Biochemist: The target is a bacterial rhodanese-related sulfurtransferase, or possibly one domain of it, with this sequence: MENTGSILKRLQDWYVSRCNDDWEHTYGVFITNIDNPGWSLKVELKDTPLYELAFKEIKIQRSEENDWIICKVEEGNFQGYAGPNNLEELLSIFLDWAEENDR

The starting binder is a nanobody, numbered sequentially along its chain: QVQLVESGGGLVQPRGSLRLSCAASGFTDSIVDMSWYRQAPGKEREMVSTILPWFGKTNYSDSVKGRFTISRDNAKNTVYLHMNSLKPEDTAVYYCNAYTGNSRPWGQGTQVTVSS

Predicted complex (target, then binder):
């Protein structure tokens, strides 16, 4: 049985599912870095099934100094931030939410 | 949509102290991090200190550790840089910066001069 659940593949699949010759020319997925150090994930949700859906804010700080995650939905965007080693977990939080609500 | 205004720069003697302020206005709930940078004449701009408001997590460049402290007043949406034990090599224009998820606005800069 082929495993198709890699985070990169799931992100790609979600992005492709949003492409309709309109959304992808105005909106998108953005990954960059922040100064302290870490990752920023922004996913623009307007004109997707996720727009205006509830998202319970996540604030996690673990014992290691750089081991943290924040996720929220604000201004029509999923906004995730995480410490340097938490990019995969950050993406999984978005993808789990998106896939659970894509019904 | 976030605006930053710096203040507190000036001329100071070696081993002296200064407090810089960076007041944020506009849609400040969008701020992810705030940082101080500096640029000395003929040098590249360098990071001095950062703060993550949600956790109060701070970082410092090695050149200022133990001498500078970044802090935040949530009620006033203001970040401070407390500079102690100042040295001539701290002479620079100090800039405040914020990341909002959409943009990285900068303040106008404030001059700090440490007389030699």
């Amino acid at each position: 049985m082929e495993n198709t659940g890699s985070i990169l593949k799931r992100l790609q699949d979600w992005y492709v599912s949003r492409c309709n010759d309109d959304w992808e020319h105005t909106y998108g997925v953005f990954i960059t870095n922040i100064d302290n150090p870490g990752w920023s994930l922004k996913v623009e949700l307007k004109d997707t099934p996720l727009y205006e859906l509830a998202f319970k804010e996540i604030k996690i700080q673990r014992s290691e100094e750089n081991d943290w995650i924040i996720c929220k939905v604000e201004e029509g965007n999923f906004q995730g931030y995480a410490g340097p080693n938490n990019l995969e977990e950050l993406l999984s939080i978005f993808l789990d939410w998106a896939e659970e609500n894509d019904r | 949509q976030v605006q930053l205004v710096e203040s507190g720069g000036g001329l100071v003697q070696p081993r002296g102290s200064l407090r810089l302020s960076c007041a944020a206005s506009g849609f400040t709930d969008s701020i992810v991090d705030m940082s101080w940078y500096r640029q000395a004449p003929g040098k590249e701009r360098e990071m001095v200190s950062t703060i993550l408001p949600w956790f109060g997590k701070t970082n410092y460049s090695d050149s200022v550790k133990g001498r500078f402290t970044i802090s935040r007043d949530n009620a006033k949406n203001t970040v401070y840089l407390h500079m102690n034990s100042l040295k001539p090599e701290d002479t620079a224009v100090y800039y405040c910066n914020a990341y909002t998820g959409n943009s990285r606005p900068w303040g106008q800069g404030t001059q700090v001069t440490v007389s030699s």

How does it sit on the target?

Structural biologist: All the structures and effects here come from computed models of the interface, not from measurement. The nanobody covers several target strands and the loop carrying D35 and N36. In CDR2, T50 and L52 meet that loop, while W54 and F55 rest around the target's I70. From CDR1, V32 touches the target's Y81 and D33 lies by its D35. From CDR3, Y99 and N102 hydrogen-bond to the target's S40 and K42, and R104 forms a salt bridge with its D35.

Biochemist: What does I to R at position 51, in CDR2, do?

Structural biologist: It is predicted to weaken binding. I51 only grazes the target's N36, and the mutant cannot be placed reliably. This position usually faces a nanobody's core, so a charge there may unsettle the loop.

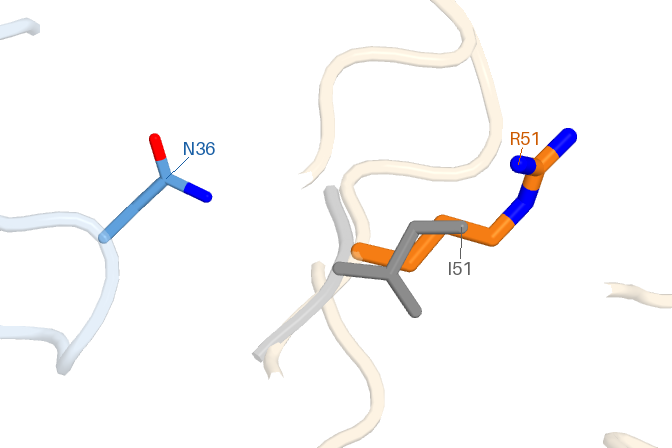
I to R at position 51 near the target's N36, with the old side chain gray, the new one orange and target residues blue. In every panel, a dashed line is a polar contact in that particular model; the text goes by what most predictions agree on, which may be fewer bonds.

Biochemist: And L to F at position 52, next door?

Structural biologist: Predicted affinity falls. L52 fits against the target's N36 and W68, whereas the mutant has no dependable binding geometry. Phenylalanine is also hydrophobic, so its larger, rigid shape may be the difficulty.

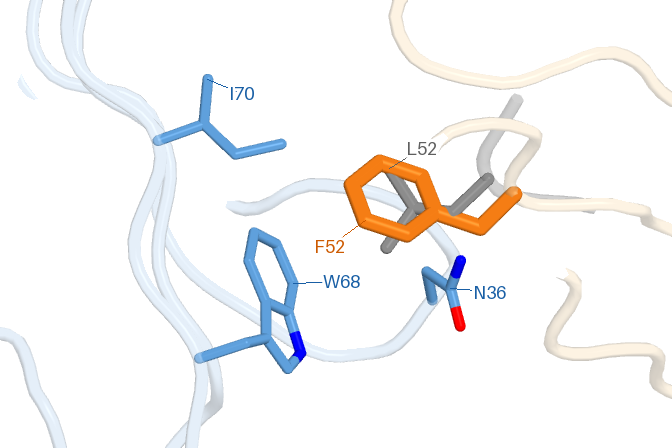
L to F at position 52, with the target's N36, W68 and I70.

Biochemist: What about L to R at position 52?

Structural biologist: The predicted effect is negative, and the pose is again uncertain. Arginine would put a long, charged chain where leucine meets the target's W68. Both swaps suggest a preference for something compact and nonpolar.

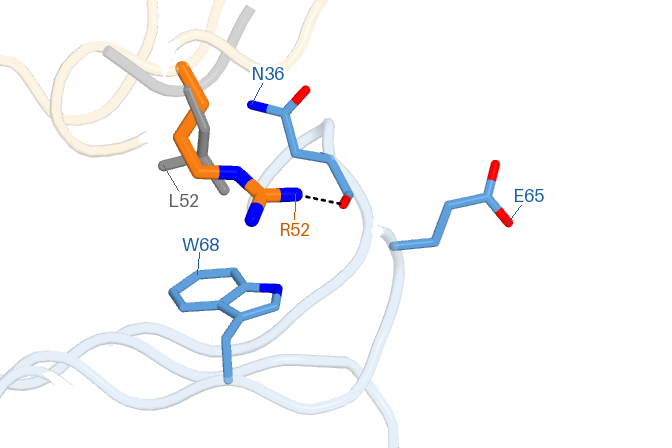
L to R at position 52, with the target's N36, E65 and W68.

Biochemist: How does T to Q at position 50 fare?

Structural biologist: That mutant is expected to be a weaker binder. T50 lies against the target's D35 and N36, hydrogen-bonding to the latter. Glutamine can form hydrogen bonds too, but may be too long here; the model settles on no clear arrangement.

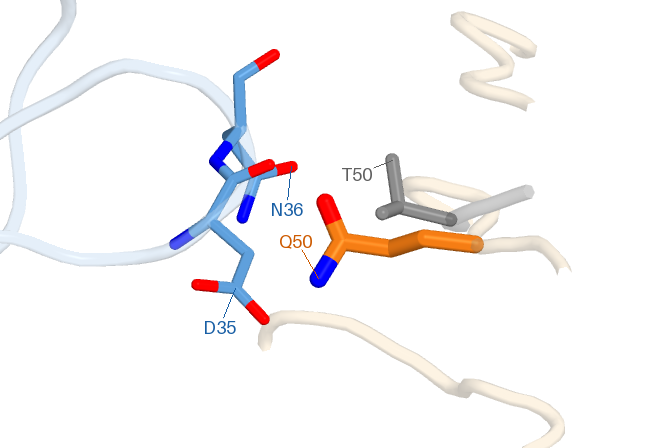
T to Q at position 50, beside the target's D35 and N36.

Biochemist: And F to T at position 55?

Structural biologist: Predicted affinity drops. The F55 ring nestles among the target's I60, Q61, W68 and I70, a largely hydrophobic patch. Small, polar threonine probably cannot cover it, though the mutant's placement is too doubtful to show that.

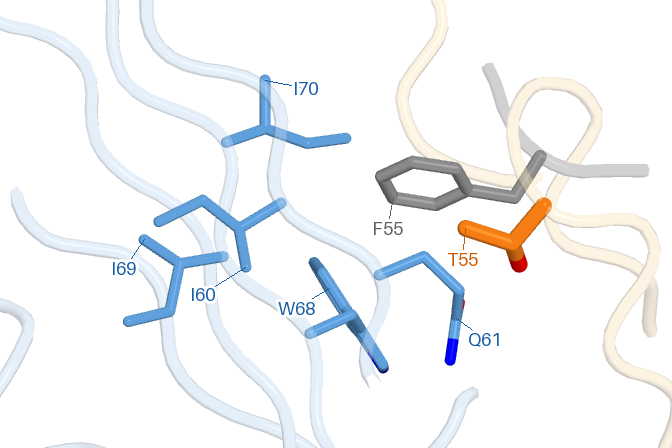
F to T at position 55, with the target's I60, Q61, W68, I69 and I70.

Biochemist: In CDR1, what happens with S to R at position 35?

Structural biologist: The swap is predicted to weaken binding. The binder's S35 just brushes the target's D35. Arginine could in principle pair with that acid, but no convincing complex emerges, perhaps because there is too little room.

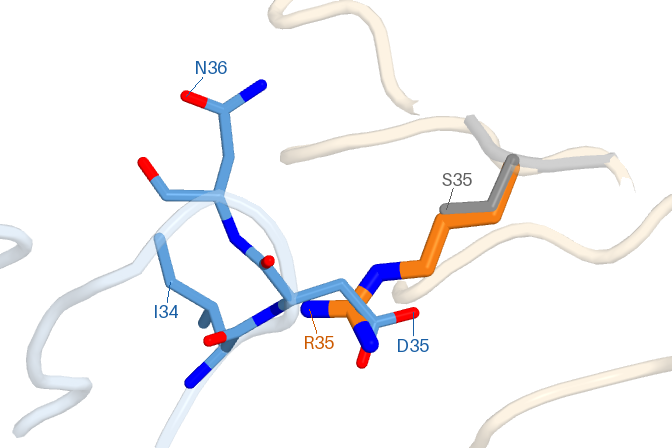
S to R at position 35, with the mutant laid onto the earlier pose beside the target's I34, D35 and N36.

Biochemist: And Y to I at position 99, in CDR3?

Structural biologist: Predicted binding is about unchanged. Y99 rests on the target's I34 and S40 and hydrogen-bonds to S40, which isoleucine's side chain cannot do. The mutant's pose is unreliable, so the contacts don't explain the tie. The starting design remains the best design so far.

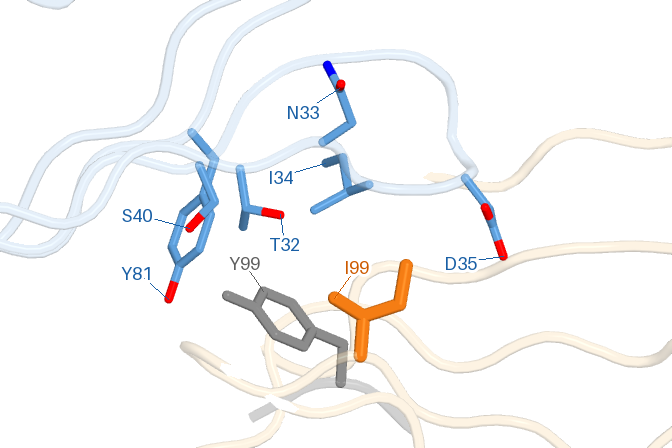
Y to I at position 99, with the target's T32, N33, I34, D35, S40 and Y81.

Biochemist: What about D to E at position 33, in CDR1?

Structural biologist: Predicted affinity rises sharply. D33 hydrogen-bonds to the backbone of the target's D35. E33 keeps that bond, adds one to the backbone of N36, and lies against I34 and D35. The binder's N59 also gains a bond to the target's N36 backbone. The extra methylene seems to provide useful reach, although the like charge of the target's D35 is still close. This is now the best design so far, and E33 carries forward.

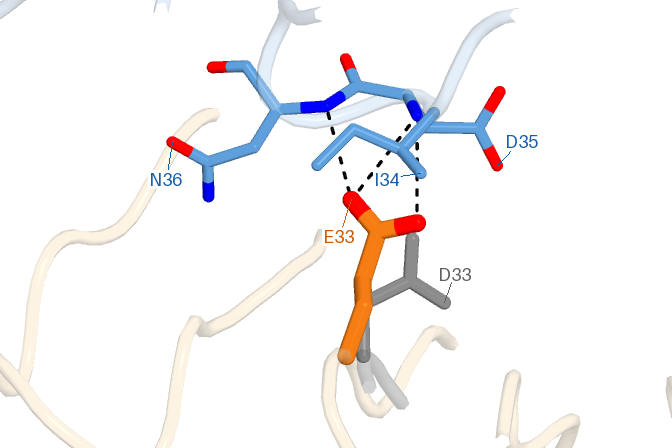
D to E at position 33, with the target's I34, D35 and N36.

Biochemist: On that background, what does F to Y at position 55 do?

Structural biologist: The predicted effect is strongly negative. Of phenylalanine's partners on the target, tyrosine keeps only I70, losing I60, Q61 and W68. The binder's K57 also loses hydrogen bonds to the target's N36 and N66, and new bonds to its D35 evidently don't compensate. The patch may have no place for the added hydroxyl.

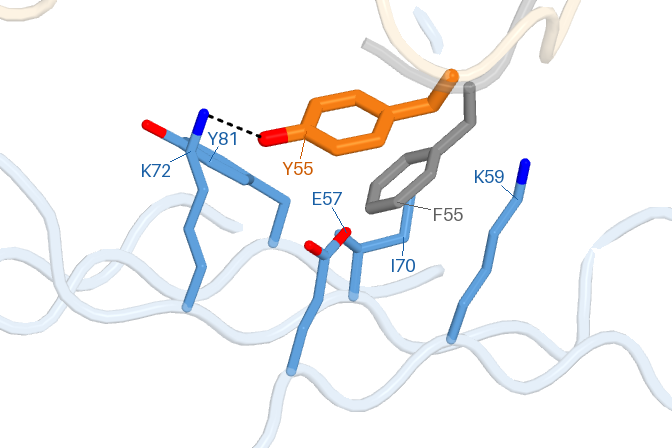
F to Y at position 55, with the old binder laid onto the new pose near the target's E57, K59, I70, K72 and Y81.

Biochemist: And G to Y at position 101, in CDR3?

Structural biologist: It is expected to give a weaker binder. Glycine hardly reaches the target's K42 and Y81, while tyrosine contacts its F30, T32 and K42 and hydrogen-bonds to S40. But the pose shifts: the binder's L52 leaves the target's N36, and F55 leaves Q61 and W68. The local gains apparently come at CDR2's expense.

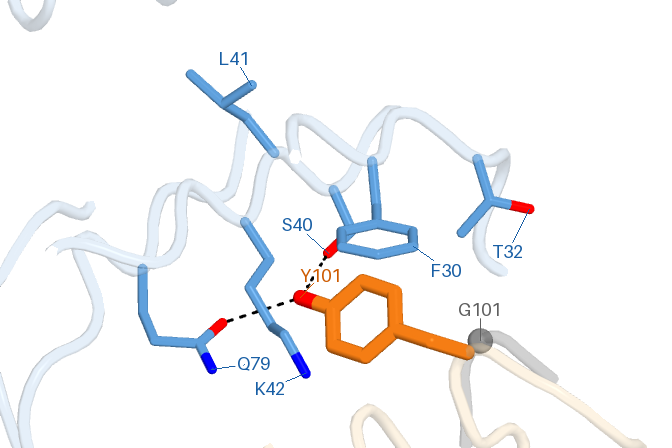
G to Y at position 101, with the old binder laid onto the new pose near the target's F30, T32, S40, L41, K42 and Q79.

Biochemist: How about E to Q at position 33?

Structural biologist: Predicted affinity falls. Glutamine keeps the bond to the target's D35 backbone but loses the N36 bond and the I34 contact, and the binder's N59 lets go of N36 too. The length is similar, so the carboxylate itself seems to matter, plausibly as an acceptor for backbone NH groups.

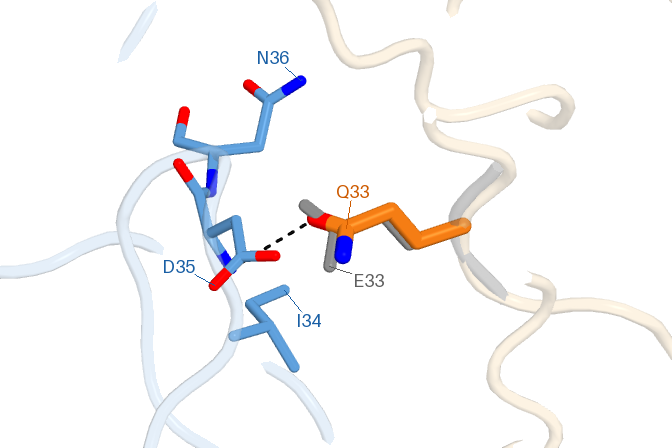
E to Q at position 33, with the target's I34, D35 and N36.

Biochemist: What does W to V at position 54, in CDR2, do?

Structural biologist: It is predicted to strengthen binding. In the best design so far, W54 touches the target's K59 and I70, and valine reaches both with much less bulk. The binder's S30 gains a hydrogen bond to the target's E74, though its D29 nears the acidic E74 and E75, and its K57 loses a salt bridge to E65. These mixed changes don't clearly explain the gain. The mutant, with E33 and V54, becomes the best design so far.

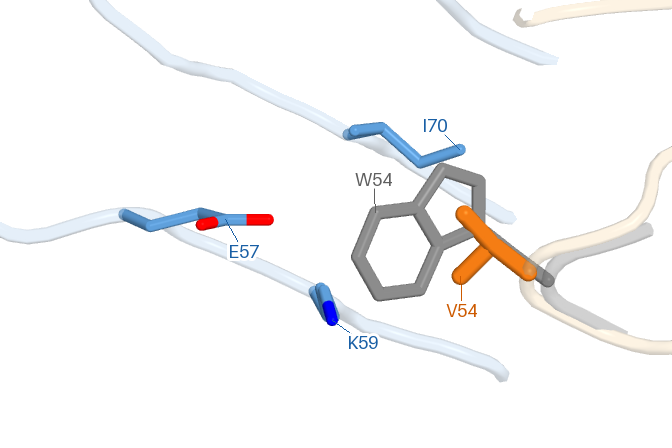
W to V at position 54, with the target's E57, K59 and I70.

Biochemist: From there, what about R to F at position 104, in CDR3?

Structural biologist: The predicted effect is negative. In this design R104 only skims the target's N33, I34 and D35. Phenylalanine finds no lasting partner, and the binder's Y37 stops resting on D35. A positive charge near that acid may help even without close contact.

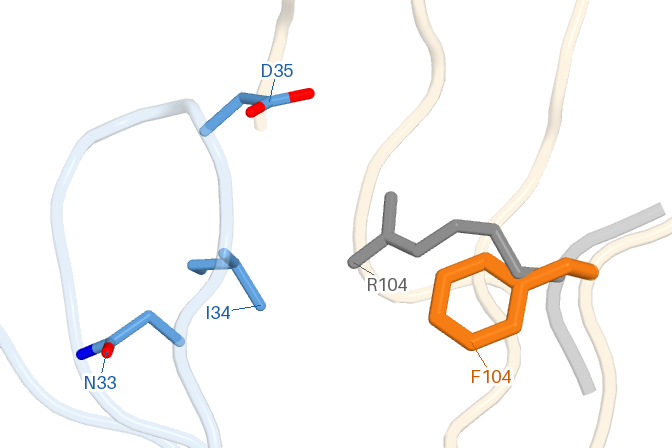
R to F at position 104, with the target's N33, I34 and D35.

Biochemist: And E to R at position 33?

Structural biologist: That is expected to be a much weaker binder, with no trustworthy pose. Opposite charge might seem to suit the target's D35, but E33 bonds to the loop's backbone, and arginine's bulky, hydrogen-donating tip probably cannot take over that role.

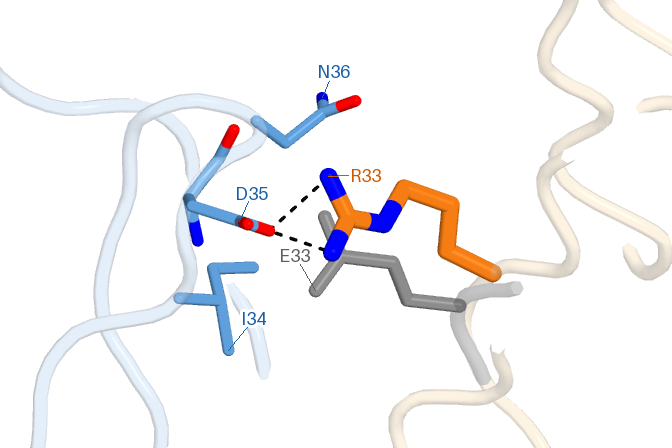
E to R at position 33, with the target's I34, D35 and N36.

Biochemist: What happens with G to A at position 101?

Structural biologist: Predicted affinity declines. Where glycine makes little contact, alanine touches the target's Q79 and forms a backbone hydrogen bond to its K42, so the contacts don't account for the loss. With tyrosine also unfavorable, CDR3 may need glycine's flexibility or small size.

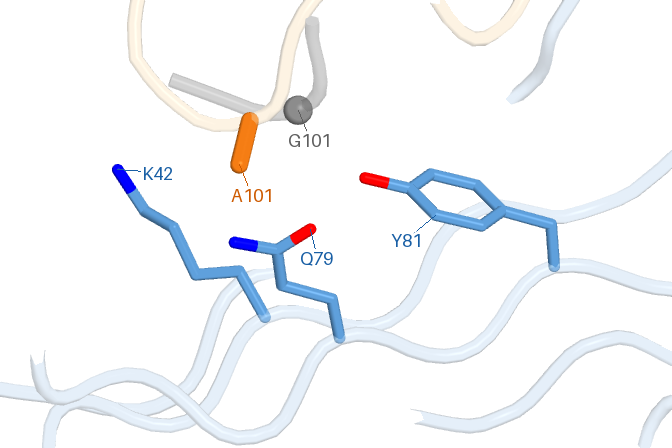
G to A at position 101, with the target's K42, Q79 and Y81.

Biochemist: And F to S at position 55?

Structural biologist: It is predicted to weaken binding greatly, and the binder's placement is unresolved. Serine offers little to the patch around the target's W68 and I70. Together with threonine and tyrosine, it suggests that the site needs a large side chain without a polar group.

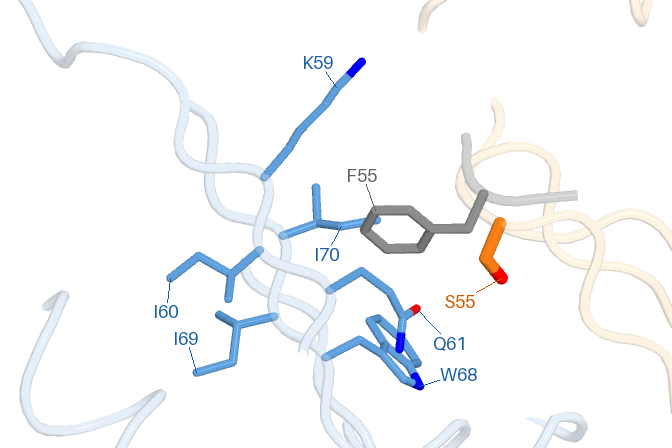
F to S at position 55, with the target's K59, I60, Q61, W68, I69 and I70.

Biochemist: How does I to K at position 51 fare?

Structural biologist: Predicted affinity falls steeply, and no clear pose emerges. Isoleucine's slight touch on the target's N36 hardly explains that. As with arginine, I suspect the charge disturbs the support beneath CDR2.

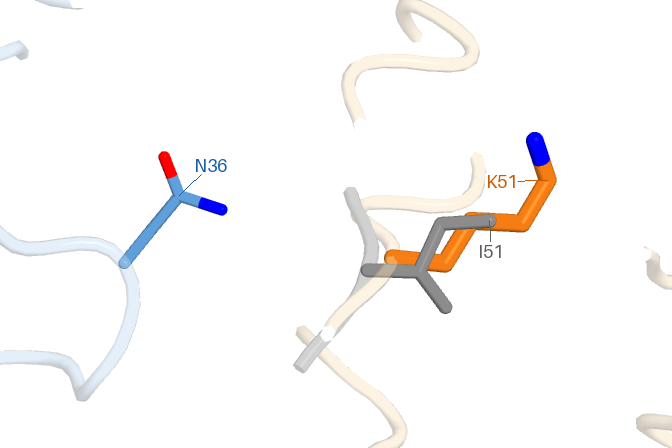
I to K at position 51, near the target's N36.

Biochemist: What about V to Y at position 32, in CDR1?

Structural biologist: The predicted effect is large and negative. Tyrosine keeps valine's contact with the target's Y81, reaches K72 and hydrogen-bonds to E74. However, the binder's K57 and N59 lose contacts with the target's N36. Despite new bonds from the binder's T50 and R104, the larger ring may disturb the fit around that loop.

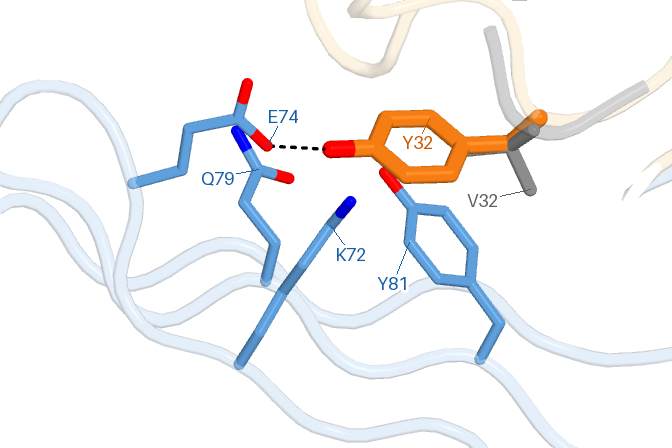
V to Y at position 32, with the target's K72, E74, Q79 and Y81.

Biochemist: And E to N at position 33?

Structural biologist: The mutant is expected to bind more weakly. Asparagine hydrogen-bonds to the target's D35 and N36, but lacks glutamate's backbone bonds and its packing against I34 and D35. The binder's N102 also loses its bond to the target's K42. Both length and charge appear to count here.

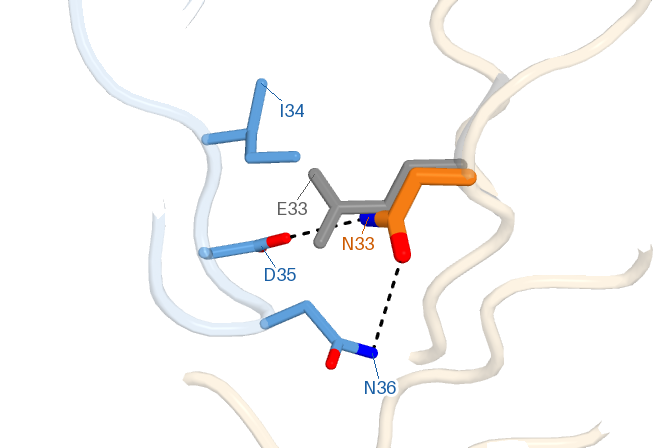
E to N at position 33, with the target's I34, D35 and N36.

Biochemist: Which design is best overall?

Structural biologist: The one combining D to E at position 33 with W to V at position 54. It is predicted to bind far more strongly than the start, although its modelled interface is only moderately confident. Its sequence is: QVQLVESGGGLVQPRGSLRLSCAASGFTDSIVEMSWYRQAPGKEREMVSTILPVFGKTNYSDSVKGRFTISRDNAKNTVYLHMNSLKPEDTAVYYCNAYTGNSRPWGQGTQVTVSS

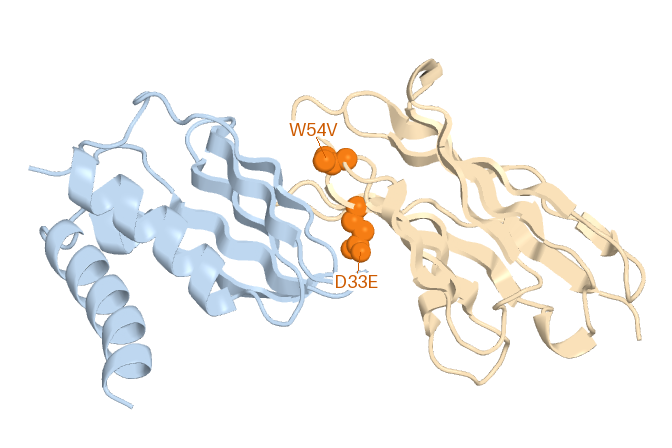
The final complex, with the target pale blue, the binder pale orange and the side chains that differ from the start as orange spheres.

Biochemist: So what does this target want from a binder?

Structural biologist: The predictions favor a close fit at two sites. At the target's I34 to N36 stretch, they favor glutamate at binder position 33, long enough to bond to the backbone, supported by Y37, T50, K57 and N59. At the hydrophobic patch around the target's W68 and I70, they favor phenylalanine at binder position 55, with leucine at 52 and compact valine at 54. The binder's Y99 and N102 add bonds to the target's S40 and K42, though isoleucine at 99 fares about as well.

On the binder, they also favor keeping G101 and R104, and avoiding positive charge at 33 or 51, hydroxyl-bearing side chains at 55, and larger residues at 32, 35, 50 or 52. Extra contacts at the edge tend not to pay in these models when they loosen the hold on either main site.